# Nanobody design against a Bacteroidota HipA N-terminal subdomain protein

The target was a HipA N-terminal subdomain 1 domain-containing protein from Bacteroidota, and the sequence used may represent just one domain of it. Its site comprised Trp31 on a strand and the loop residues Arg32, Asp58 to Pro64, and Ile120 to Phe124.

Target sequence: MLKFVKKLWKPESQQTIHAPQDVSANFKLTWRTLEIGTLSLKDGKWSFKYSDAFKKQDIIKPLPDFPDIDKVYNSDELYPFFVLRLPGTGQPKVKETIEKEKIDPDNEAELLRRFGKRTIANSFILQYV

The binder was a 113-residue nanobody (VHH), numbered sequentially along the chain and not by an antibody scheme.

Starting sequence: QVQLQESGGGLVQPGGSLRLSCAASGTTISTSVLGWYRQAPGKERELVASIFGNGGTEYAESVEGRFTISRDNVKNTLYLQMNSLKPEDTAMYYCRDEFYGSWGQGTQVTVSS

A model of the two together, with the target as the first chain:
């Protein structure tokens, strides 16, 4: 996890994912039946906060990327924890899906909705709401 | 880089016991949700046991009372103690770190007379 987070602090040559200014979106992060928190996009800003359900349980410790359960995290860029769910848009199969479904490749919230629900990297589900 | 390495599998007679180990490097298992999964030939991979950050555990109904999941935070190692083994426990067993999505390579358990 720490190496992944440090790797996402990138050289200038790597593309920085920016949220479109006129898009809003909300996603619910869950593990099995437990709601973990909400990832939101509004006015070009991503935010994450833990749910009340998560704050009331002690079975699962806070995610390393979001250690303060009471904080509302804000960023102009999509958080590294969620970036791993985005596909490479240059890959042939991803490009084909984007074209077929008329997905805006510059709309990272739409990419996350279509491709980001599940990942092989962890068991969390990210559901568009 | 997270690496998971399973060991302790083998051939055992029904009623026997085995202890599986999953050594982790590149992460601290004490802060994660960890699990043992198994996959028998022709079947889907299934969750066998989980251990949570608070030390709580969860078991599949088919193994409850016979299997015990535990971890040693000093050795950074996850264990699965398997007692009263049955032929239907025959499978490749995998460990997994839920936060990083890592899988081990698997260790084969074969229970036959």
């Amino acid at each position: 996890m720490l190496k992944f987070v440090k790797k996402l602090w990138k050289p200038e040559s790597q593309q920085t994912i920016h949220a479109p200014q006129d898009v809003s979106a909300n996603f619910k992060l869950t593990w099995r039946t437990l709601e973990i928190g909400t990832l939101s996009l509004k006015d070009g800003k991503w935010s994450f906060k833990y749910s009340d359900a998560f704050k009331k349980q002690d079975i699962i410790k806070p995610l390393p990327d979001f250690p303060d359960i009471d904080k509302v995290y804000n960023s102009d860029e999509l958080y590294p924890f969620f970036v791993l769910r985005l596909p490479g848009t240059g890959q042939p199969k991803v490009k084909e899906t984007i074209e077929k479904e008329k997905i805006d490749p510059d709309n990272e919230a739409e990419l996350l909705r279509r491709f980001g629900k599940r990942t092989i990297a962890n068991s969390f589900i990210l559901q568009y709401v | 880089q997270v690496q998971l390495q399973e060991s302790g599998g083998g051939l055992v007679q029904p009623g026997g016991s085995l202890r599986l180990s999953c050594a982790a490097s590149g992460t601290t298992i004490s802060t994660s949700v960890l699990g043992w999964y198994r996959q028998a030939p022709g079947k889907e991979r299934e969750l066998v046991a989980s251990i949570f950050g608070n030390g709580g555990t969860e078991y599949a109904e088919s193994v409850e009372g016979r299997f015990t999941i535990s971890r040693d935070n000093v050795k950074n190692t996850l264990y699965l103690q398997m007692n009263s083994l049955k032929p239907e426990d025959t499978a490749m067993y995998y460990c997994r770190d839920e936060f990083y999505g890592s899988w081990g390579q698997g260790t084969q358990v074969t229970v036959s007379s």

Every structure and ranking here was computed, and none was confirmed by experiment. Each variant was built from and compared with the parent sequence, meaning the best design up to that point.

## The binder's three CDR loops

The first variant carried Asn54Arg in CDR2. The starting design had no reliably predicted placement on the target, so Asn54 had no assignable partners. The variant ranked lower and was dropped. Its placement was also uncertain, leaving no contacts to explain the result.

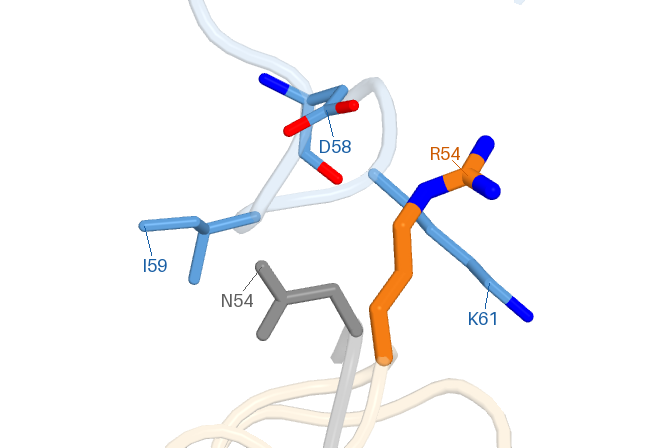
Asn54Arg is shown near target Asp58, Ile59 and Lys61, with the old side chain in gray, the new one in orange and target residues in blue. Only one of the repeated predictions is pictured each time, with dashes for its possible hydrogen bonds; the text counts only contacts that most of the models share.

Tyr100Asp, in CDR3, exchanged an aromatic residue with no established contacts for a small acidic one. This variant ranked below the parent sequence. The binder still lacked a dependable position, so no structural reason could be given.

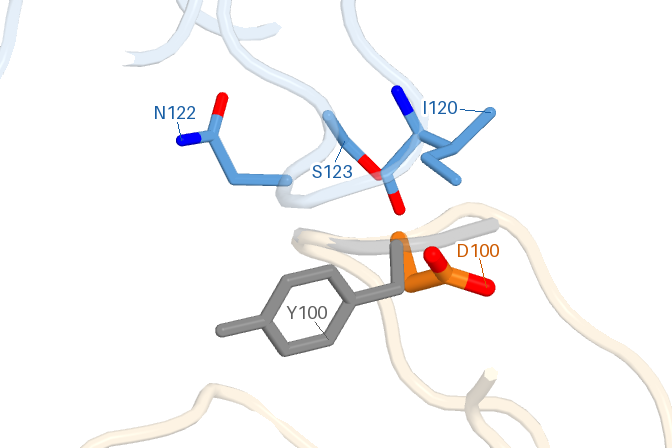
Tyr100Asp is shown with target Ile120, Asn122 and Ser123, the old binder overlaid on the new pose.

Val33Pro altered CDR1, where the valine likewise had no known partner. The variant ranked higher and became the parent sequence. The binder now had a credible placement, with Pro33 against target Trp31 and Ile60. Proline restricts the backbone and offers a nonpolar ring, so it may have both steadied the loop and suited this hydrophobic patch.

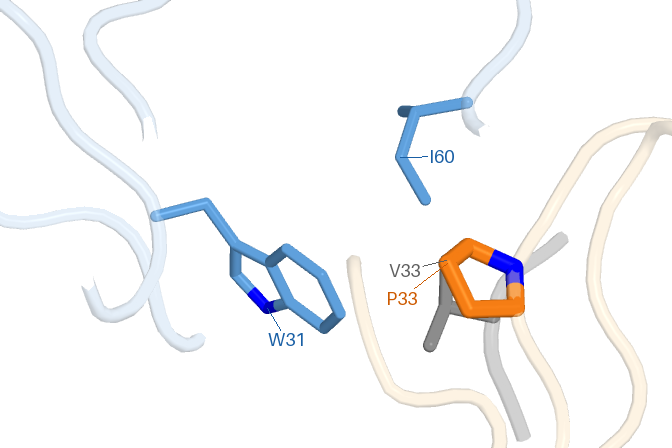
Val33Pro is shown beside target Trp31 and Ile60.

## CDR1 and CDR3 at the target's loops

Thr31Glu replaced a CDR1 threonine that rested against target Lys61. The ranking was essentially unchanged, and threonine stayed. Glu31 only grazed the lysine and made no salt bridge, which suggested that a nearby opposite charge was not enough to help.

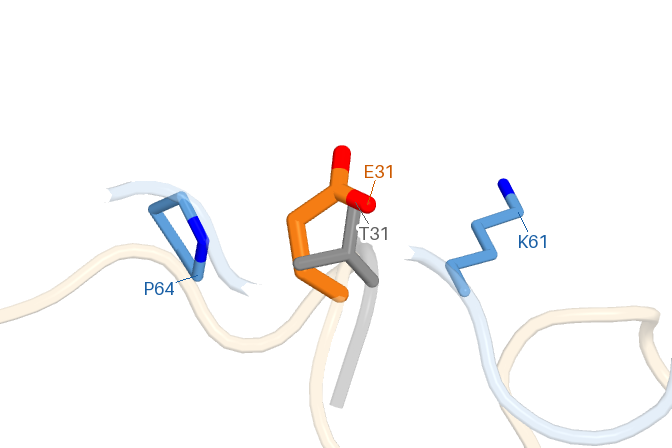
Thr31Glu is shown with target Lys61 and Pro64.

Phe99Trp enlarged a CDR3 residue that lay against target Trp31, Ile60, Leu63 and Phe124 and shared a backbone-to-backbone hydrogen bond with Ser123. It ranked higher and was carried forward. Trp99 kept the same partners, while binder Pro33 lost touch with Ile60 and binder Gly53 lost a backbone hydrogen bond with Ile59. The contacts alone did not explain the gain, though the larger indole ring plausibly filled the hydrophobic cluster more completely.

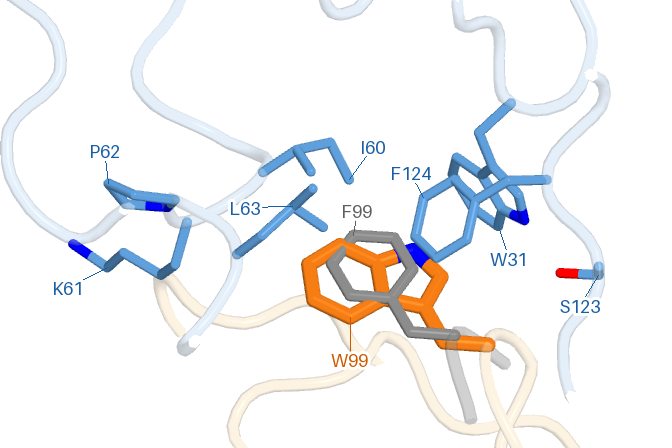
Phe99Trp is shown among target Trp31, Ile60, Lys61, Pro62, Leu63, Ser123 and Phe124.

The next variant combined Thr31Leu with Trp99Phe. In the parent sequence, Thr31 only brushed target Lys61, and Trp99 sat in the hydrophobic cluster. The pair ranked far lower and was discarded. Leu31 made marginal contact with Lys61 and Pro64. Phe99 did not reach Leu63, although it added a hydrogen bond to Ser123 and binder Gly53 regained its bond with Ile59. The smaller ring probably contributed, given the preceding result, but the leucine's share could not be separated.

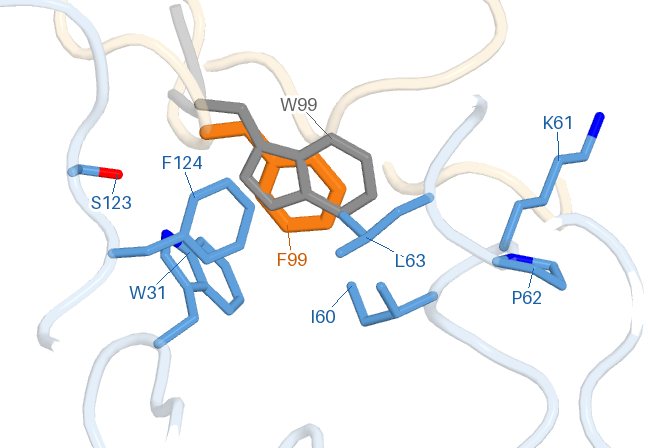
Trp99Phe is shown with target Trp31, Ile60, Lys61, Pro62, Leu63, Ser123 and Phe124.

Thr31Arg put a long, basic side chain where the threonine lightly touched target Lys61. A lower ranking followed, and the parent sequence stood. Arg31 formed a hydrogen bond to the backbone of target Pro62. The cost of ordering a flexible side chain, or of bringing a positive charge near Lys61, may have outweighed that bond.

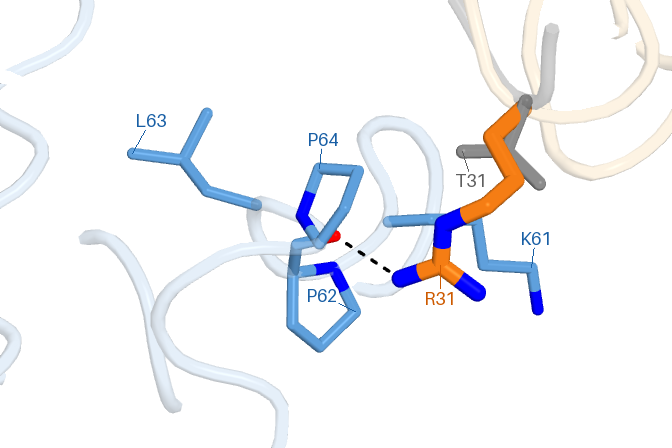
Thr31Arg is shown beside target Lys61, Pro62, Leu63 and Pro64.

Gly101Leu added a side chain at a CDR3 position that had no consistent target contact. This design ranked higher and took over as the parent sequence. Leu101 settled against target Asn122 and Ser123, while binder Tyr100 gave up its contact with Asn122. Elsewhere in the binder, Thr31 closed in on Lys61 and Gly53 recovered its backbone bond with Ile59. Leucine probably helped by covering surface that glycine could not reach, and it may also have stiffened the loop.

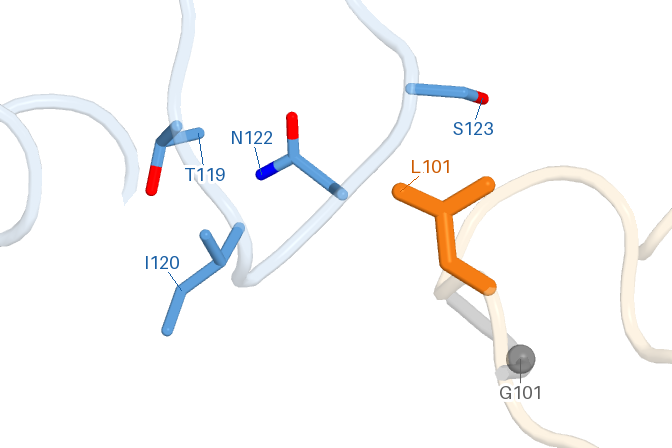
Gly101Leu is shown with target Thr119, Ile120, Asn122 and Ser123.

## CDR2 and the hydrophobic surface around Ile59 and Ile60

Phe52Ile and Asn54Asp were made together in CDR2. Phe52 had leaned on target Ile59, while Asn54 had contacted Asp58 and Ile59 and made a backbone-to-backbone hydrogen bond with the latter. The variant ranked lower and was not kept. Ile52 touched target Trp31, Ile59 and Ile60, and Asp54 traded the asparagine's contacts for a salt bridge with Lys61. Binder Trp99 also lost a contact with Pro64 that it had in the parent sequence. The salt bridge may have been poor compensation for the backbone pairing, but neither replacement was tested alone.

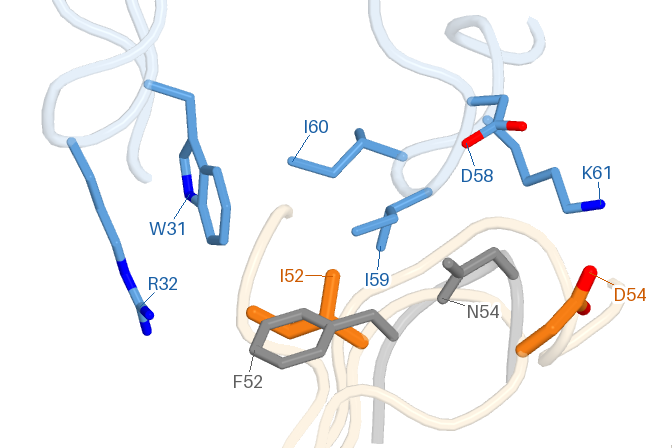
Phe52Ile and Asn54Asp are shown with target Trp31, Arg32, Asp58, Ile59, Ile60 and Lys61.

Another variant paired Phe52Leu with Trp99Glu. Phe52 lay against target Ile59, and Trp99 spanned Trp31, Ile60, Leu63, Pro64 and Phe124 while hydrogen bonding to Ser123. The combination ranked below the parent sequence, which was retained. Leu52 still met Ile59. Glu99 preserved the Ser123 bonds but, of the nonpolar partners, kept only Ile60 and Phe124.

The other loops shifted too. Binder Ser32 gained a hydrogen bond to Lys61, Pro33 regained Ile60, Thr31 left Lys61, and Asn54 moved its backbone bond from Ile59 to Asp58. A carboxylate in a hydrophobic cluster was a likely liability, though the leucine may also have mattered.

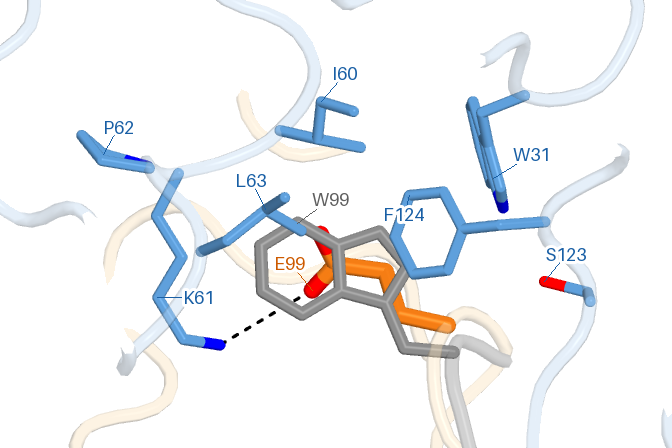
Trp99Glu is shown with target Trp31, Ile60, Lys61, Pro62, Leu63, Ser123 and Phe124.

Phe52Tyr was then combined with Asn54Arg, again replacing the phenylalanine on target Ile59 and the asparagine along Asp58 and Ile59. This pair ranked higher, and both replacements entered the parent sequence. Tyr52 and Arg54 each kept the earlier contacts and extended to Ile60. Arg54 retained the backbone bond with Ile59, while binder Gly53 lost its own.

Broader coverage of the two isoleucines was a plausible reason, since arginine's long aliphatic stem can lie along nonpolar surface. No salt bridge with Asp58 appeared. Neither replacement could be credited alone, and Asn54Arg had ranked lower in the starting design, so any benefit from it seemed to depend on context.

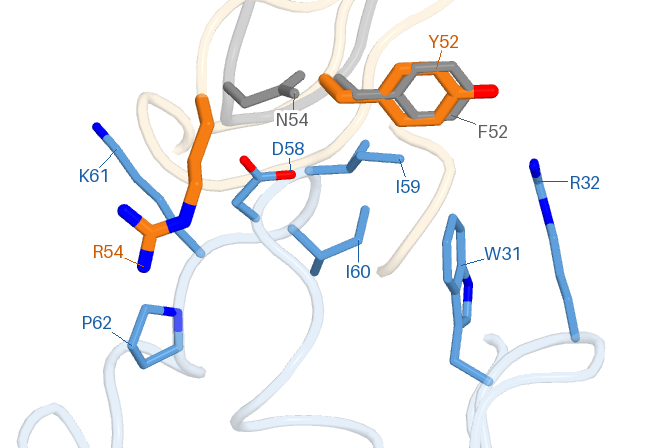
Asn54Arg and Phe52Tyr are shown with target Trp31, Arg32, Asp58, Ile59, Ile60, Lys61 and Pro62.

Gly53His changed the residue between those two, a glycine that only skimmed target Ile59 and Lys61. It ranked far lower and was dropped. The binder could no longer be placed with confidence. There may have been no room for a ring, or the turn may have needed a backbone shape that glycine adopts most easily.

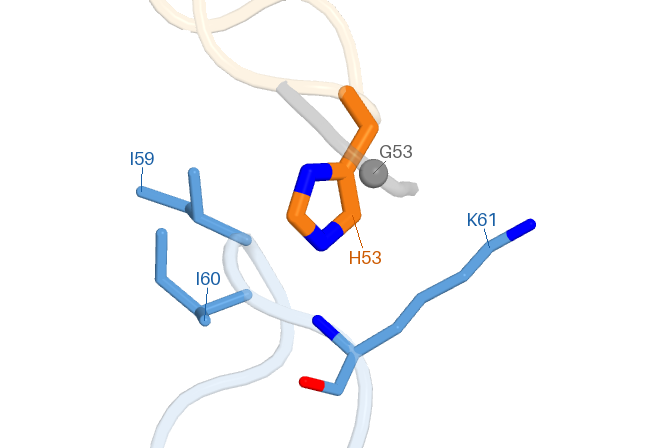
Gly53His is shown near target Ile59, Ile60 and Lys61.

Arg54Asn and Trp99Phe together restored two starting residues. Arg54 had run along target Asp58, Ile59 and Ile60, and Trp99 had occupied the hydrophobic cluster. The double reversion ranked far below the parent sequence and was set aside. Asn54 and the neighboring Tyr52 both lacked contact with Ile60, and Phe99 missed Leu63 and Pro64. The backbone bonds survived, and binder Gly53 regained its bond with Ile59. This pointed to lost side-chain packing as the cause, without showing how much each position contributed.

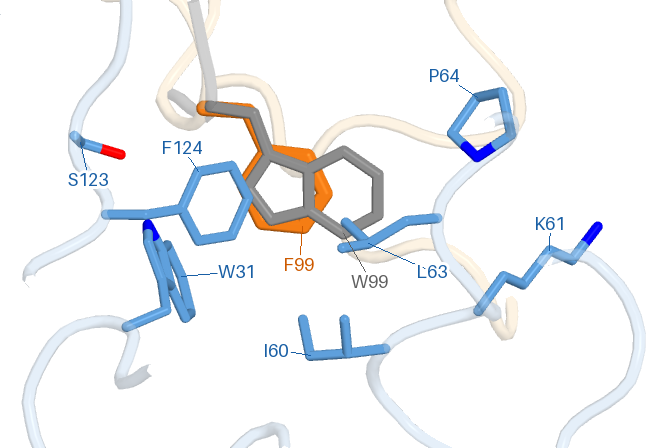
Trp99Phe is shown with target Trp31, Ile60, Lys61, Leu63, Pro64, Ser123 and Phe124.

## CDR1 and CDR2 side chains along Ile59 to Pro62

Thr31Arg was tried in the newer parent sequence, where the threonine sat against target Lys61. Once more it ranked lower, and threonine remained. Arg31 kept the Lys61 contact and hydrogen bonded to the Pro62 backbone. The added bond had thus brought no net gain in either background, perhaps because of the same charge or flexibility cost.

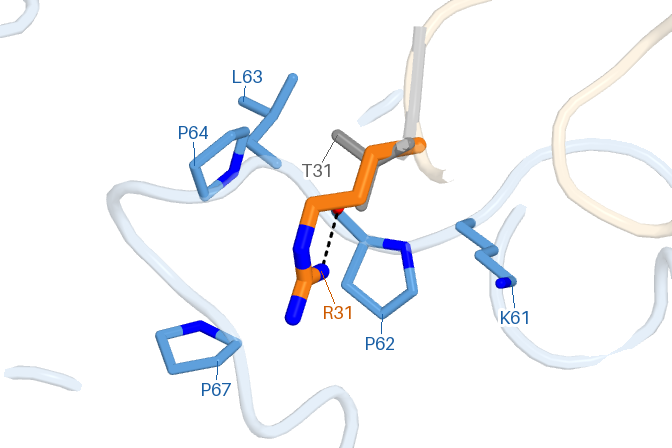
Thr31Arg is shown with target Lys61, Pro62, Leu63, Pro64 and Pro67.

Tyr52Lys removed the aromatic ring that covered target Ile59 and Ile60. The variant ranked far lower and was not adopted. Its placement was too uncertain to assign contacts. A flexible, charged side chain was presumably a poor substitute for a ring on this nonpolar surface, particularly with target Arg32 nearby.

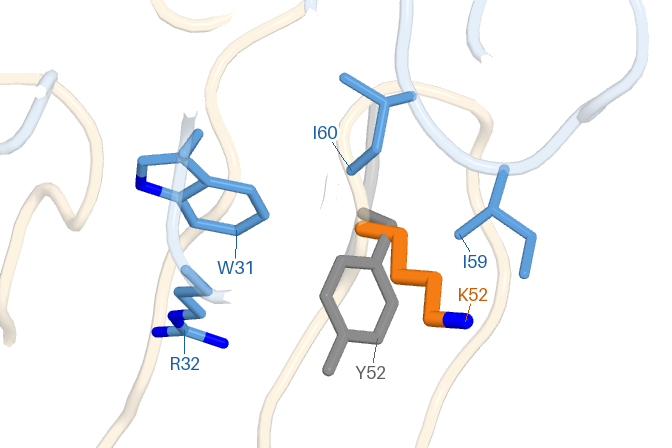
Tyr52Lys is shown with target Trp31, Arg32, Ile59 and Ile60, the variant overlaid on the earlier design's pose.

## The interface as a whole

The best design carried Val33Pro, Phe52Tyr, Asn54Arg, Phe99Trp and Gly101Leu. It ranked far higher than the starting design, and its interface was predicted with confidence.

Final sequence: QVQLQESGGGLVQPGGSLRLSCAASGTTISTSPLGWYRQAPGKERELVASIYGRGGTEYAESVEGRFTISRDNVKNTLYLQMNSLKPEDTAMYYCRDEWYLSWGQGTQVTVSS

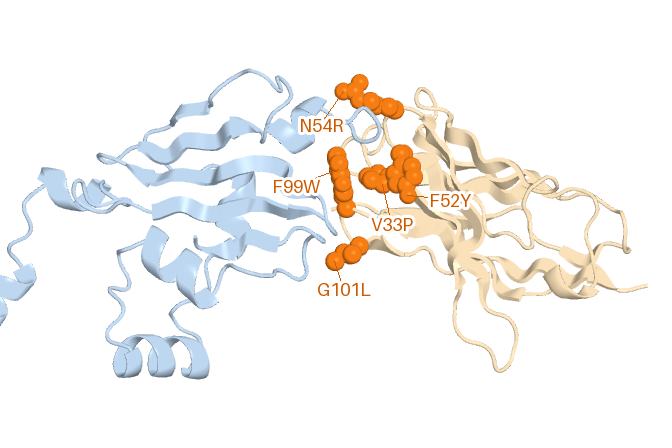
The whole final complex is shown with the target in pale blue, the binder in pale orange and side chains that differ from the start as orange spheres.

The predictions favored broad coverage of the target's hydrophobic surface. At binder position 99 they preferred tryptophan, which reached target Trp31, Ile60, Leu63, Pro64 and Phe124 while its backbone paired with Ser123. They also favored proline at 33 against target Trp31 and leucine at 101 against Asn122 and Ser123. In CDR2, they favored Tyr52 and Arg54 as a pair over Ile59 and Ile60, with the backbone of 54 bonded to Ile59 and glycine kept at 53. Threonine sufficed at binder position 31, beside Lys61. Binder Glu98 made a salt bridge with target Arg32 and a hydrogen bond to Ser123, but it was never varied, so its importance was untested.

The predictions disfavored lysine at 52, histidine at 53 and arginine at 31, as well as every combination that put a smaller or acidic residue in place of Trp99. New hydrogen bonds and salt bridges did not rescue variants that gave up nonpolar packing.